# Designing a minibinder against a bacterial HTH cro/C1-type protein

The target is a bacterial HTH cro/C1-type domain-containing protein.

Target sequence: MKSLPNIHPGEVLLEEFIVPLGISQNALARATGVPPRRINEIVLGKRSVTADTAVRLAAALGTSERFWLGLQADYDLEEAHRALGPAVDRIARIAA

Starting binder sequence: DDLDAEVDAVEELLRALAASDDEDIRRAALTAFRVAVMYFASRADGASPETQRKIQRVVKEALRARRFIKKTGGKSTAEELFDYVFGDR

Here is the predicted structure of the unmutated complex.
């Protein structure tokens, strides 16, 4: 394996919070006030963590809000780099 | 800042633990990663953007270690784990 698989914030949510805390996805959904499907889709990597969700997760789990948004931004940037590949190197810097 | 230095020191320790030839020490690294994740995630709000990026990096390293142990059933060399988690030696 030459490159590491990307890490969605949902995997972090599941493996570093939900599982160790011993709570269900439904319990987290109730605590955050979101539909359980939103939690499930985030955990499965099918849904991005939005600012609204980041605020709610931070409150419920005792993290910072930027913790979740930063993980999402890293995921999105890595996906963009994988999709663009070498093409990004051909973009010329705009002269000042 | 003090948190930035703490993140650097913890990541260095986690690298050393993950690189150990002793399988029990490598497994202890997973517990150390979990503790680090809980500690840093709760303290990130006041941190500089640079320190926040470091915290997120440590969290991802913890997850890579957990993925790798799961994937290999705990049967890997220290070098394989280290490369998977950190991407260098």
């Amino acid at each position: 394996m030459k490159s590491l698989p990307n890490i969605h914030p949902g995997e972090v949510l599941l493996e570093e919070f939900i599982v160790p805390l011993g709570i269900s996805q439904n319990a987290l959904a109730r605590a955050t006030g979101v539909p359980p499907r939103r939690i499930n889709e985030i955990v499965l990597g099918k849904r991005s963590v939005t600012a609204d969700t980041a605020v709610r997760l931070a409150a419920a789990l005792g993290t910072s809000e930027r913790f979740w948004l930063g993980l999402q931004a890293d995921y999105d940037l890595e996906e963009a780099h994988r999709a663009l590949g070498p093409a990004v190197d051909r973009i010329a810097r705009i002269a000042a | 800042d003090d948190l930035d230095a703490e993140v650097d020191a913890v990541e260095e320790l986690l690298r050393a633990l993950a690189a150990s030839d002793d399988e029990d020490i490598r497994r202890a690294a997973l517990t150390a990663f979990r503790v680090a994740v809980m500690y840093f995630a709760s303290r990130a709000d006041g941190a500089s953007p640079e320190t926040q990026r470091k915290i997120q990096r440590v969290v991802k390293e913890a997850l890579r270690a957990r993925r790798f142990i799961k994937k290999t059933g705990g049967k890997s060399t220290a070098e394989e784990l280290f490369d998977y988690v950190f991407g260098d030696r």

All structures and effects on binding here are computed rather than measured, so they may be mistaken.

## Around the target's Asp74, Leu4 and Glu16

What does glutamate in place of Lys60 do in the binder's helix 3?

Result: It is predicted to destabilize the complex, so the starting design remains the baseline, the best design so far. Lys60 lies against the target's Ile7 and forms a salt bridge with its Asp74. Glutamate keeps the Ile7 contact but brings a negative charge close to Asp74, probably turning attraction into repulsion.

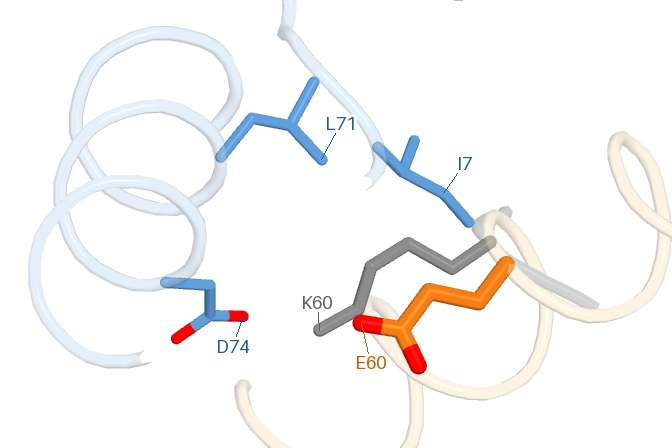
Glutamate (orange) in place of Lys60 (gray), with the target's Ile7, Leu71 and Asp74 in blue. Throughout, dashed lines are the polar contacts of just the one model drawn; the discussion ignores those that don't recur across predictions.

How does the design fare with phenylalanine in place of Tyr84, in helix 4?

Result: Predicted binding is about the same, and the baseline keeps tyrosine. Tyr84 rests on the target's Leu4, which phenylalanine only grazes. Elsewhere, binder Arg66 gains contact with target Glu15, while binder Arg64 leaves target Ile7. The tyrosine hydroxyl seems to matter little.

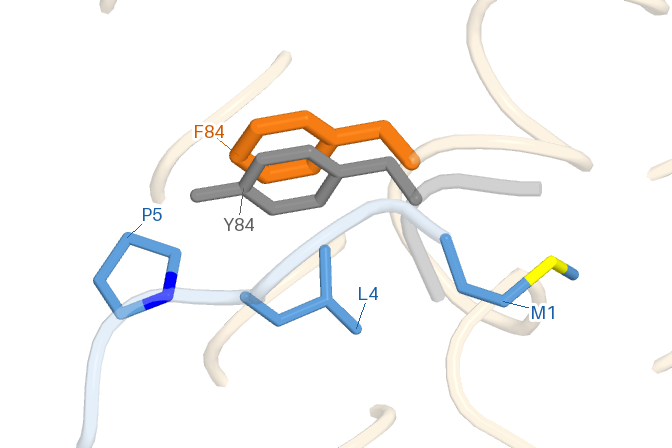
Phenylalanine in place of Tyr84, with the target's Met1, Leu4 and Pro5.

What happens with glutamine in place of Met38, in helix 2?

Result: The modelled interface improves greatly, and this design becomes the baseline. Methionine has no consistent contact with the target, whereas glutamine hydrogen-bonds to the backbone of the target's Glu16 and lies against Phe17. Its amide offers a hydrogen-bond donor that methionine lacks, a likely source of the gain. Binder Arg34 also gains a salt bridge to target Glu15, and binder Arg64 takes over from Arg67 in bonding to the backbone of target Pro5.

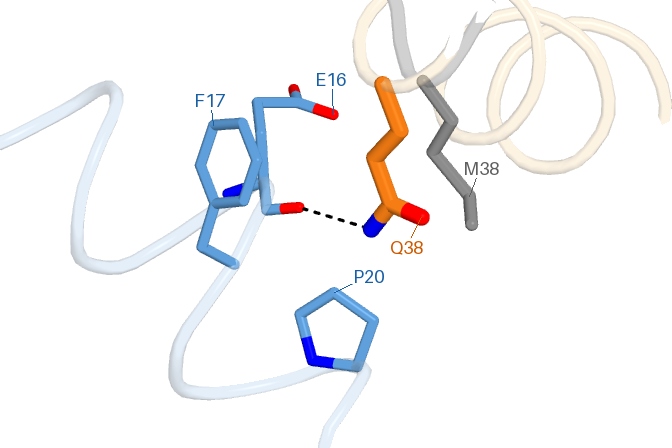
Glutamine in place of Met38, with the target's Glu16, Phe17 and Pro20.

## The target's nonpolar surface at Phe67 and Val12

What is the effect of valine in place of Ile55, in the binder's helix 3?

Result: This design is a much poorer predicted binder and is set aside. Both side chains touch the target's Phe67, but binder Leu63 loses contact with target Glu16, and binder Arg64 loses its hydrogen bond to target Pro5. A shorter side chain may seat the helix less well, though the local contacts do not explain so large an effect.

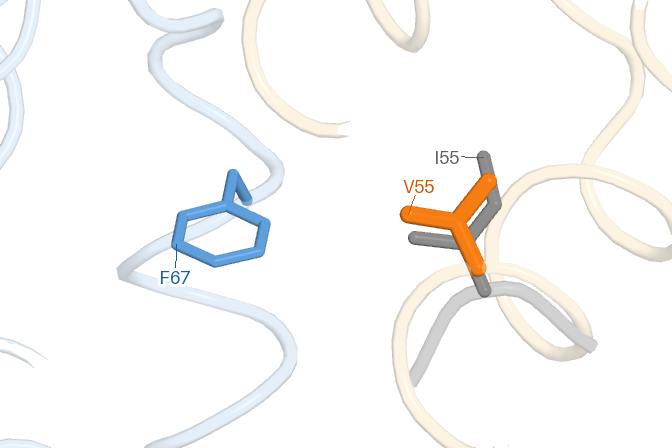
Valine in place of Ile55, with the target's Phe67.

What about phenylalanine in place of Leu63, further along helix 3?

Result: The modelled interface deteriorates, so leucine stays. Either residue meets the target's Ile7, Glu11, Val12, Glu15 and Glu16. With phenylalanine, binder Arg67 gains a salt bridge to target Glu15, but binder Arg34 loses its bonds to that residue and binder Ile55 comes away from target Phe67. The larger ring may disturb the surrounding fit.

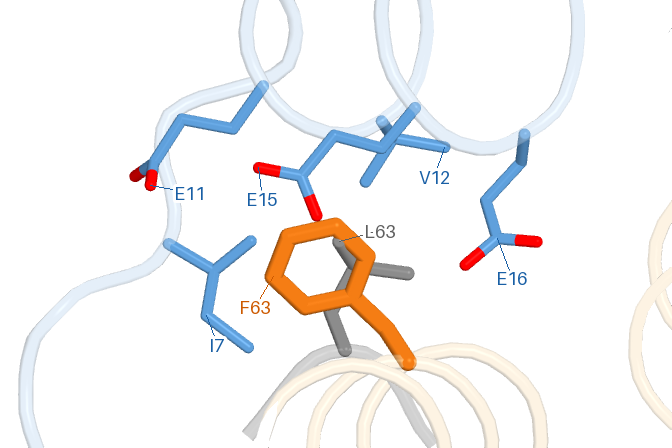
Phenylalanine in place of Leu63, with the target's Ile7, Glu11, Val12, Glu15 and Glu16.

How does threonine in place of Ile55 compare with the baseline?

Result: The substitution is predicted to be very harmful and is dropped. Threonine, smaller and more polar, does not maintain isoleucine's contact with the target's Phe67. Taken with the valine design, this suggests that the position needs isoleucine's full nonpolar bulk.

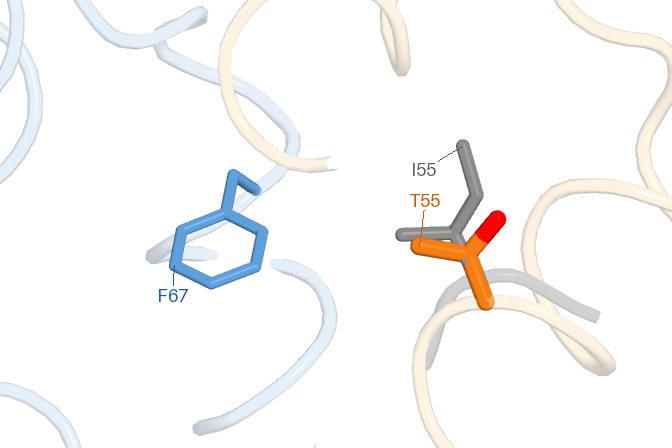
Threonine in place of Ile55, with the target's Phe67.

What does histidine in place of Ala41 do in helix 2?

Result: It is predicted to destabilize the complex severely, and alanine is retained. Ala41 nestles against the target's Thr63 and Phe67, with a backbone-to-backbone hydrogen bond to Ser64. Histidine instead bonds to the target's Asp74 and Phe67 backbone, touching Phe67, Gly70 and Leu71, while binder Arg34 loses target Glu15 and Pro20. The ring probably cannot fit where the methyl group sits, forcing the binder to shift.

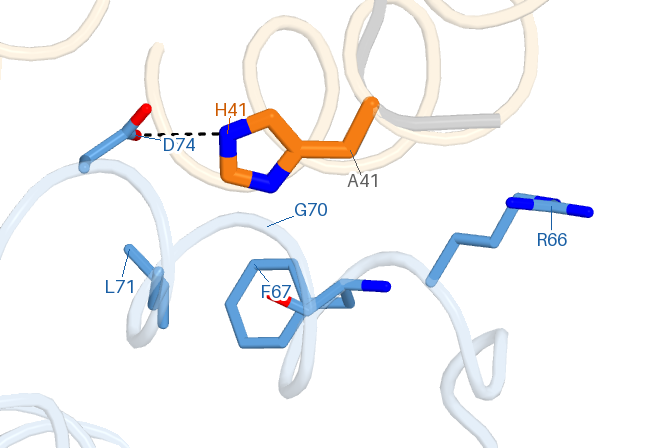
Histidine in place of Ala41, with the earlier binder overlaid on the new pose beside the target's Arg66, Phe67, Gly70, Leu71 and Asp74.

## The target's Asp74, Ser64 and N-terminus

What follows from arginine in place of Gln56, in the binder's helix 3?

Result: This design is a better predicted binder and becomes the baseline. Glutamine hydrogen-bonds to the backbone of the target's Phe67 and Leu71. Arginine gives up those bonds, stays against Gly70 and Leu71, and reaches Asp74 to form a salt bridge. The charge pairing appears to outweigh both the lost bonds and a lost contact between binder Leu63 and target Glu16.

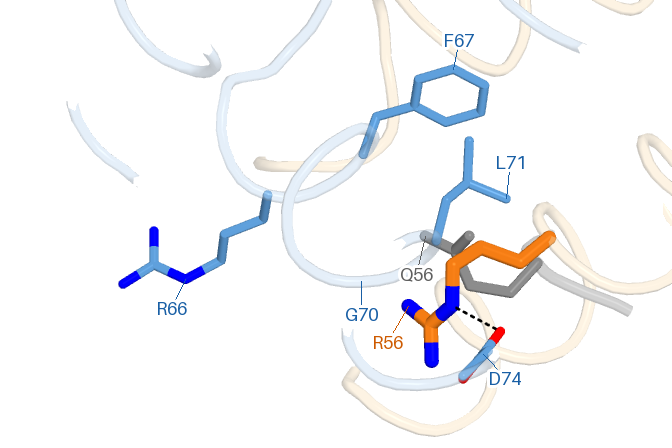
Arginine in place of Gln56, with the target's Arg66, Phe67, Gly70, Leu71 and Asp74.

What happens with valine in place of Asp88, in the binder's C-terminal loop?

Result: It is predicted to be harmless but brings no clear gain, so aspartate stays. Valine settles against the target's Met1, which aspartate only brushes. Chain ends are often mobile, which may make this contact worth little.

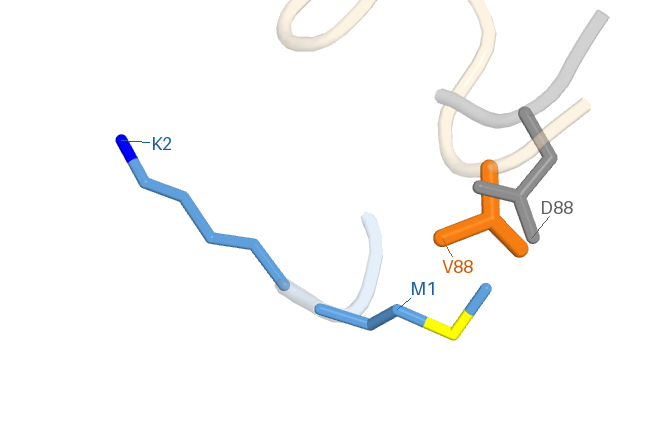
Valine in place of Asp88, with the target's Met1 and Lys2.

How does the design fare with asparagine in place of Asp45, in helix 2?

Result: The modelled interface deteriorates, leaving the baseline unchanged. Asparagine still touches the target's Ser64 but lacks aspartate's hydrogen bond to it. A charged carboxylate is generally a stronger acceptor than an amide, which may explain the difference.

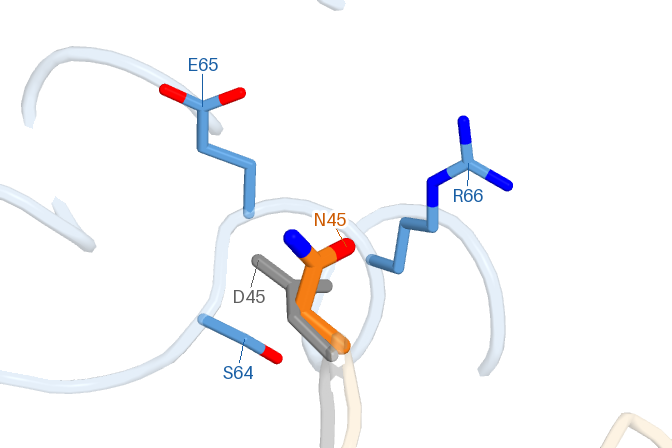
Asparagine in place of Asp45, with the target's Ser64, Glu65 and Arg66.

What about leucine in place of Val85, in helix 4?

Result: A poorer predicted binder emerges, and valine is kept. Both residues only skim the target's Leu4. Binder Tyr84 gains contact with that leucine and binder Leu63 loses contact with target Glu15, but these shifts give no clear explanation.

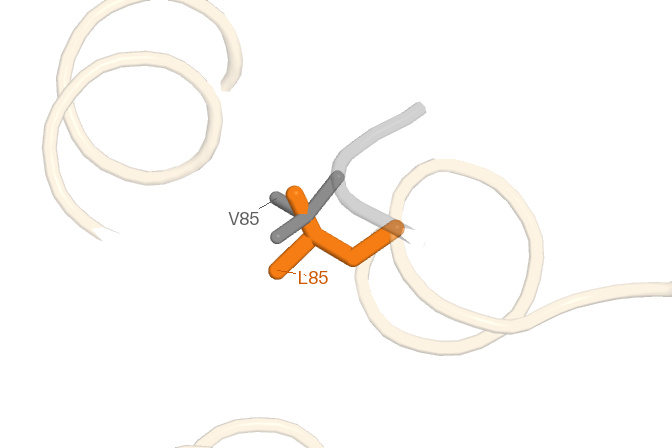
Leucine in place of Val85, with no target residue near enough to show.

What is the effect of tryptophan in place of Lys60, in helix 3?

Result: The substitution is predicted to be very harmful, so lysine remains. Tryptophan keeps the contact with the target's Ile7 but loses Leu71 and the salt bridge to Asp74. Binder Arg64 also leaves target Ile7, and new contacts with the target's Glu15, Glu16 and Phe17 do not compensate. As with glutamate here, losing the positive charge is a likely cause.

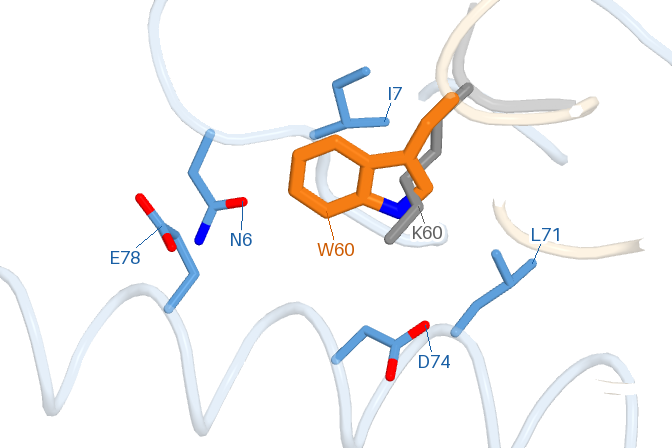
Tryptophan in place of Lys60, with the target's Asn6, Ile7, Leu71, Asp74 and Glu78.

## Along the binder's helices 2 and 4

What does alanine in place of Ser42 do in helix 2?

Result: The modelled interface holds roughly steady, and the baseline keeps serine. Ser42 makes only glancing contact with the target's Gly62, Thr63 and Ser64, and alanine still skims Gly62 and Thr63. The hydroxyl appears to contribute little.

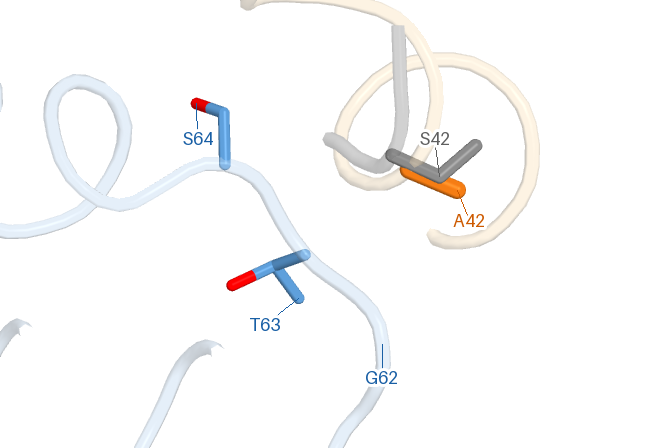
Alanine in place of Ser42, with the target's Gly62, Thr63 and Ser64.

How does threonine in place of Arg34, also in helix 2, compare?

Result: It is predicted to stabilize the complex and joins the baseline. Arginine forms a salt bridge with the target's Glu15 and bonds to its backbone. Threonine hydrogen-bonds to Glu16 instead, keeping the contact with Pro20. Binder Leu63 now meets target Glu16 and binder Arg66 meets target Glu15, so the shorter side chain may let helix 3 fit more closely.

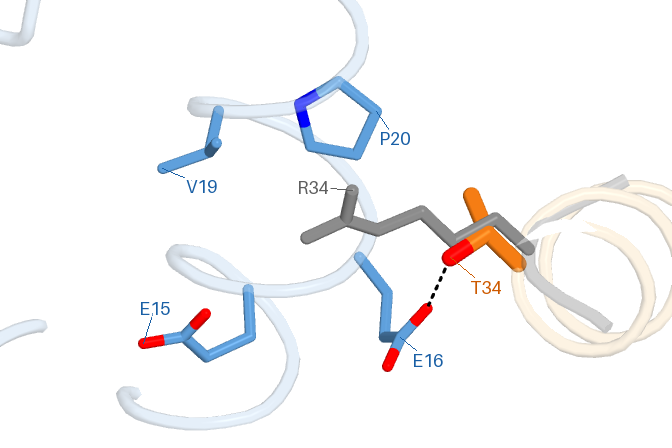
Threonine in place of Arg34, with the target's Glu15, Glu16, Val19 and Pro20.

What follows from leucine in place of Phe86, in helix 4?

Result: The modelled interface deteriorates sharply, and the substitution is discarded. Phenylalanine's faint contact with the target's Leu4 disappears, and binder Arg66 no longer lies against target Glu15. These small losses hardly explain the outcome; the ring may instead support the binder's own fold.

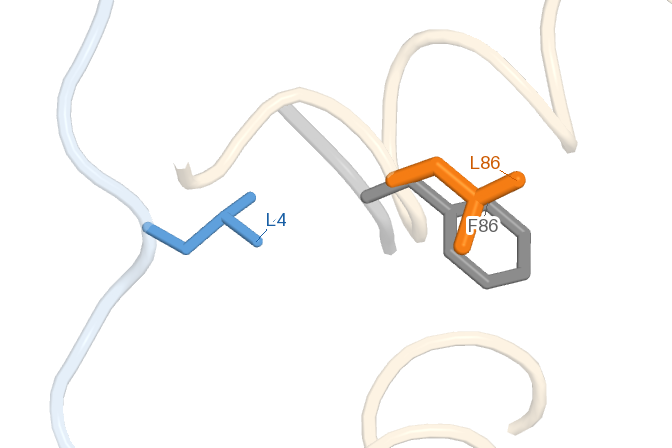
Leucine in place of Phe86, with the target's Leu4.

What happens with tyrosine in place of Ala44, in helix 2?

Result: The substitution is predicted to be helpful and enters the baseline. Alanine scarcely reaches the target's Ser64, whereas tyrosine lies across its Ser64, Arg66 and Phe67. Binder Asp45 sits less snugly against target Ser64, but the surface covered by the ring probably more than makes up for it.

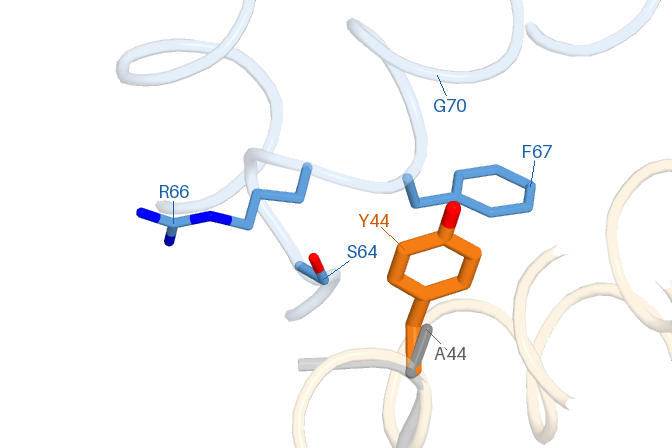
Tyrosine in place of Ala44, with the target's Ser64, Arg66, Phe67 and Gly70.

## The whole interface

The best design overall carries threonine in place of Arg34, glutamine in place of Met38, tyrosine in place of Ala44 and arginine in place of Gln56. It is a far better predicted binder than the starting design, and its interface is modelled with confidence.

Final binder sequence: DDLDAEVDAVEELLRALAASDDEDIRRAALTAFTVAVQYFASRYDGASPETQRKIRRVVKEALRARRFIKKTGGKSTAEELFDYVFGDR

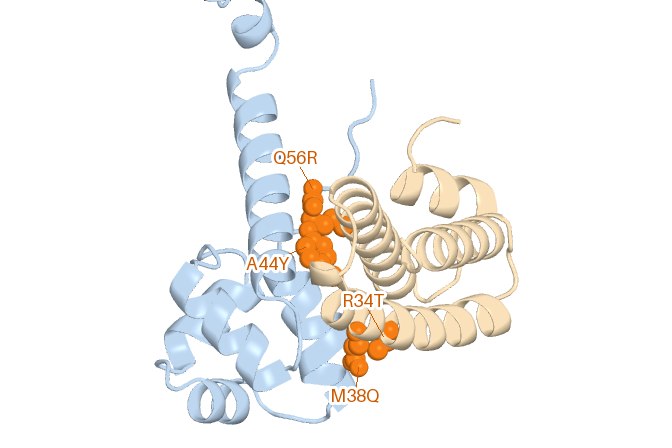
The final complex, with the target pale blue, the binder pale orange and the substituted side chains as orange spheres.

What does this target want from a binder? In binder helix 2, the predictions favor hydrogen-bonding side chains, Thr34 and especially Gln38, facing the target's Glu16. Around the target's Ser64 and Phe67, they favor a small Ala41, an aromatic Tyr44 and an acidic Asp45.

In binder helix 3, they favor positive charges at 56 and 60 beside the target's Asp74, isoleucine at 55 against its Phe67, and leucine at 63 over its Ile7 and Val12. The binder's nonpolar Val59 and basic Arg64, Arg66, Arg67 and Lys70 also line the modelled interface, though no substitution tests them.

The predictions argue against extra bulk at binder positions 41, 63 and 85, smaller side chains at 55 and 86, and loss of the original charge at 45 or 60. Positions 42, 84 and 88 tolerate the substitutions tried, without a clear predicted gain.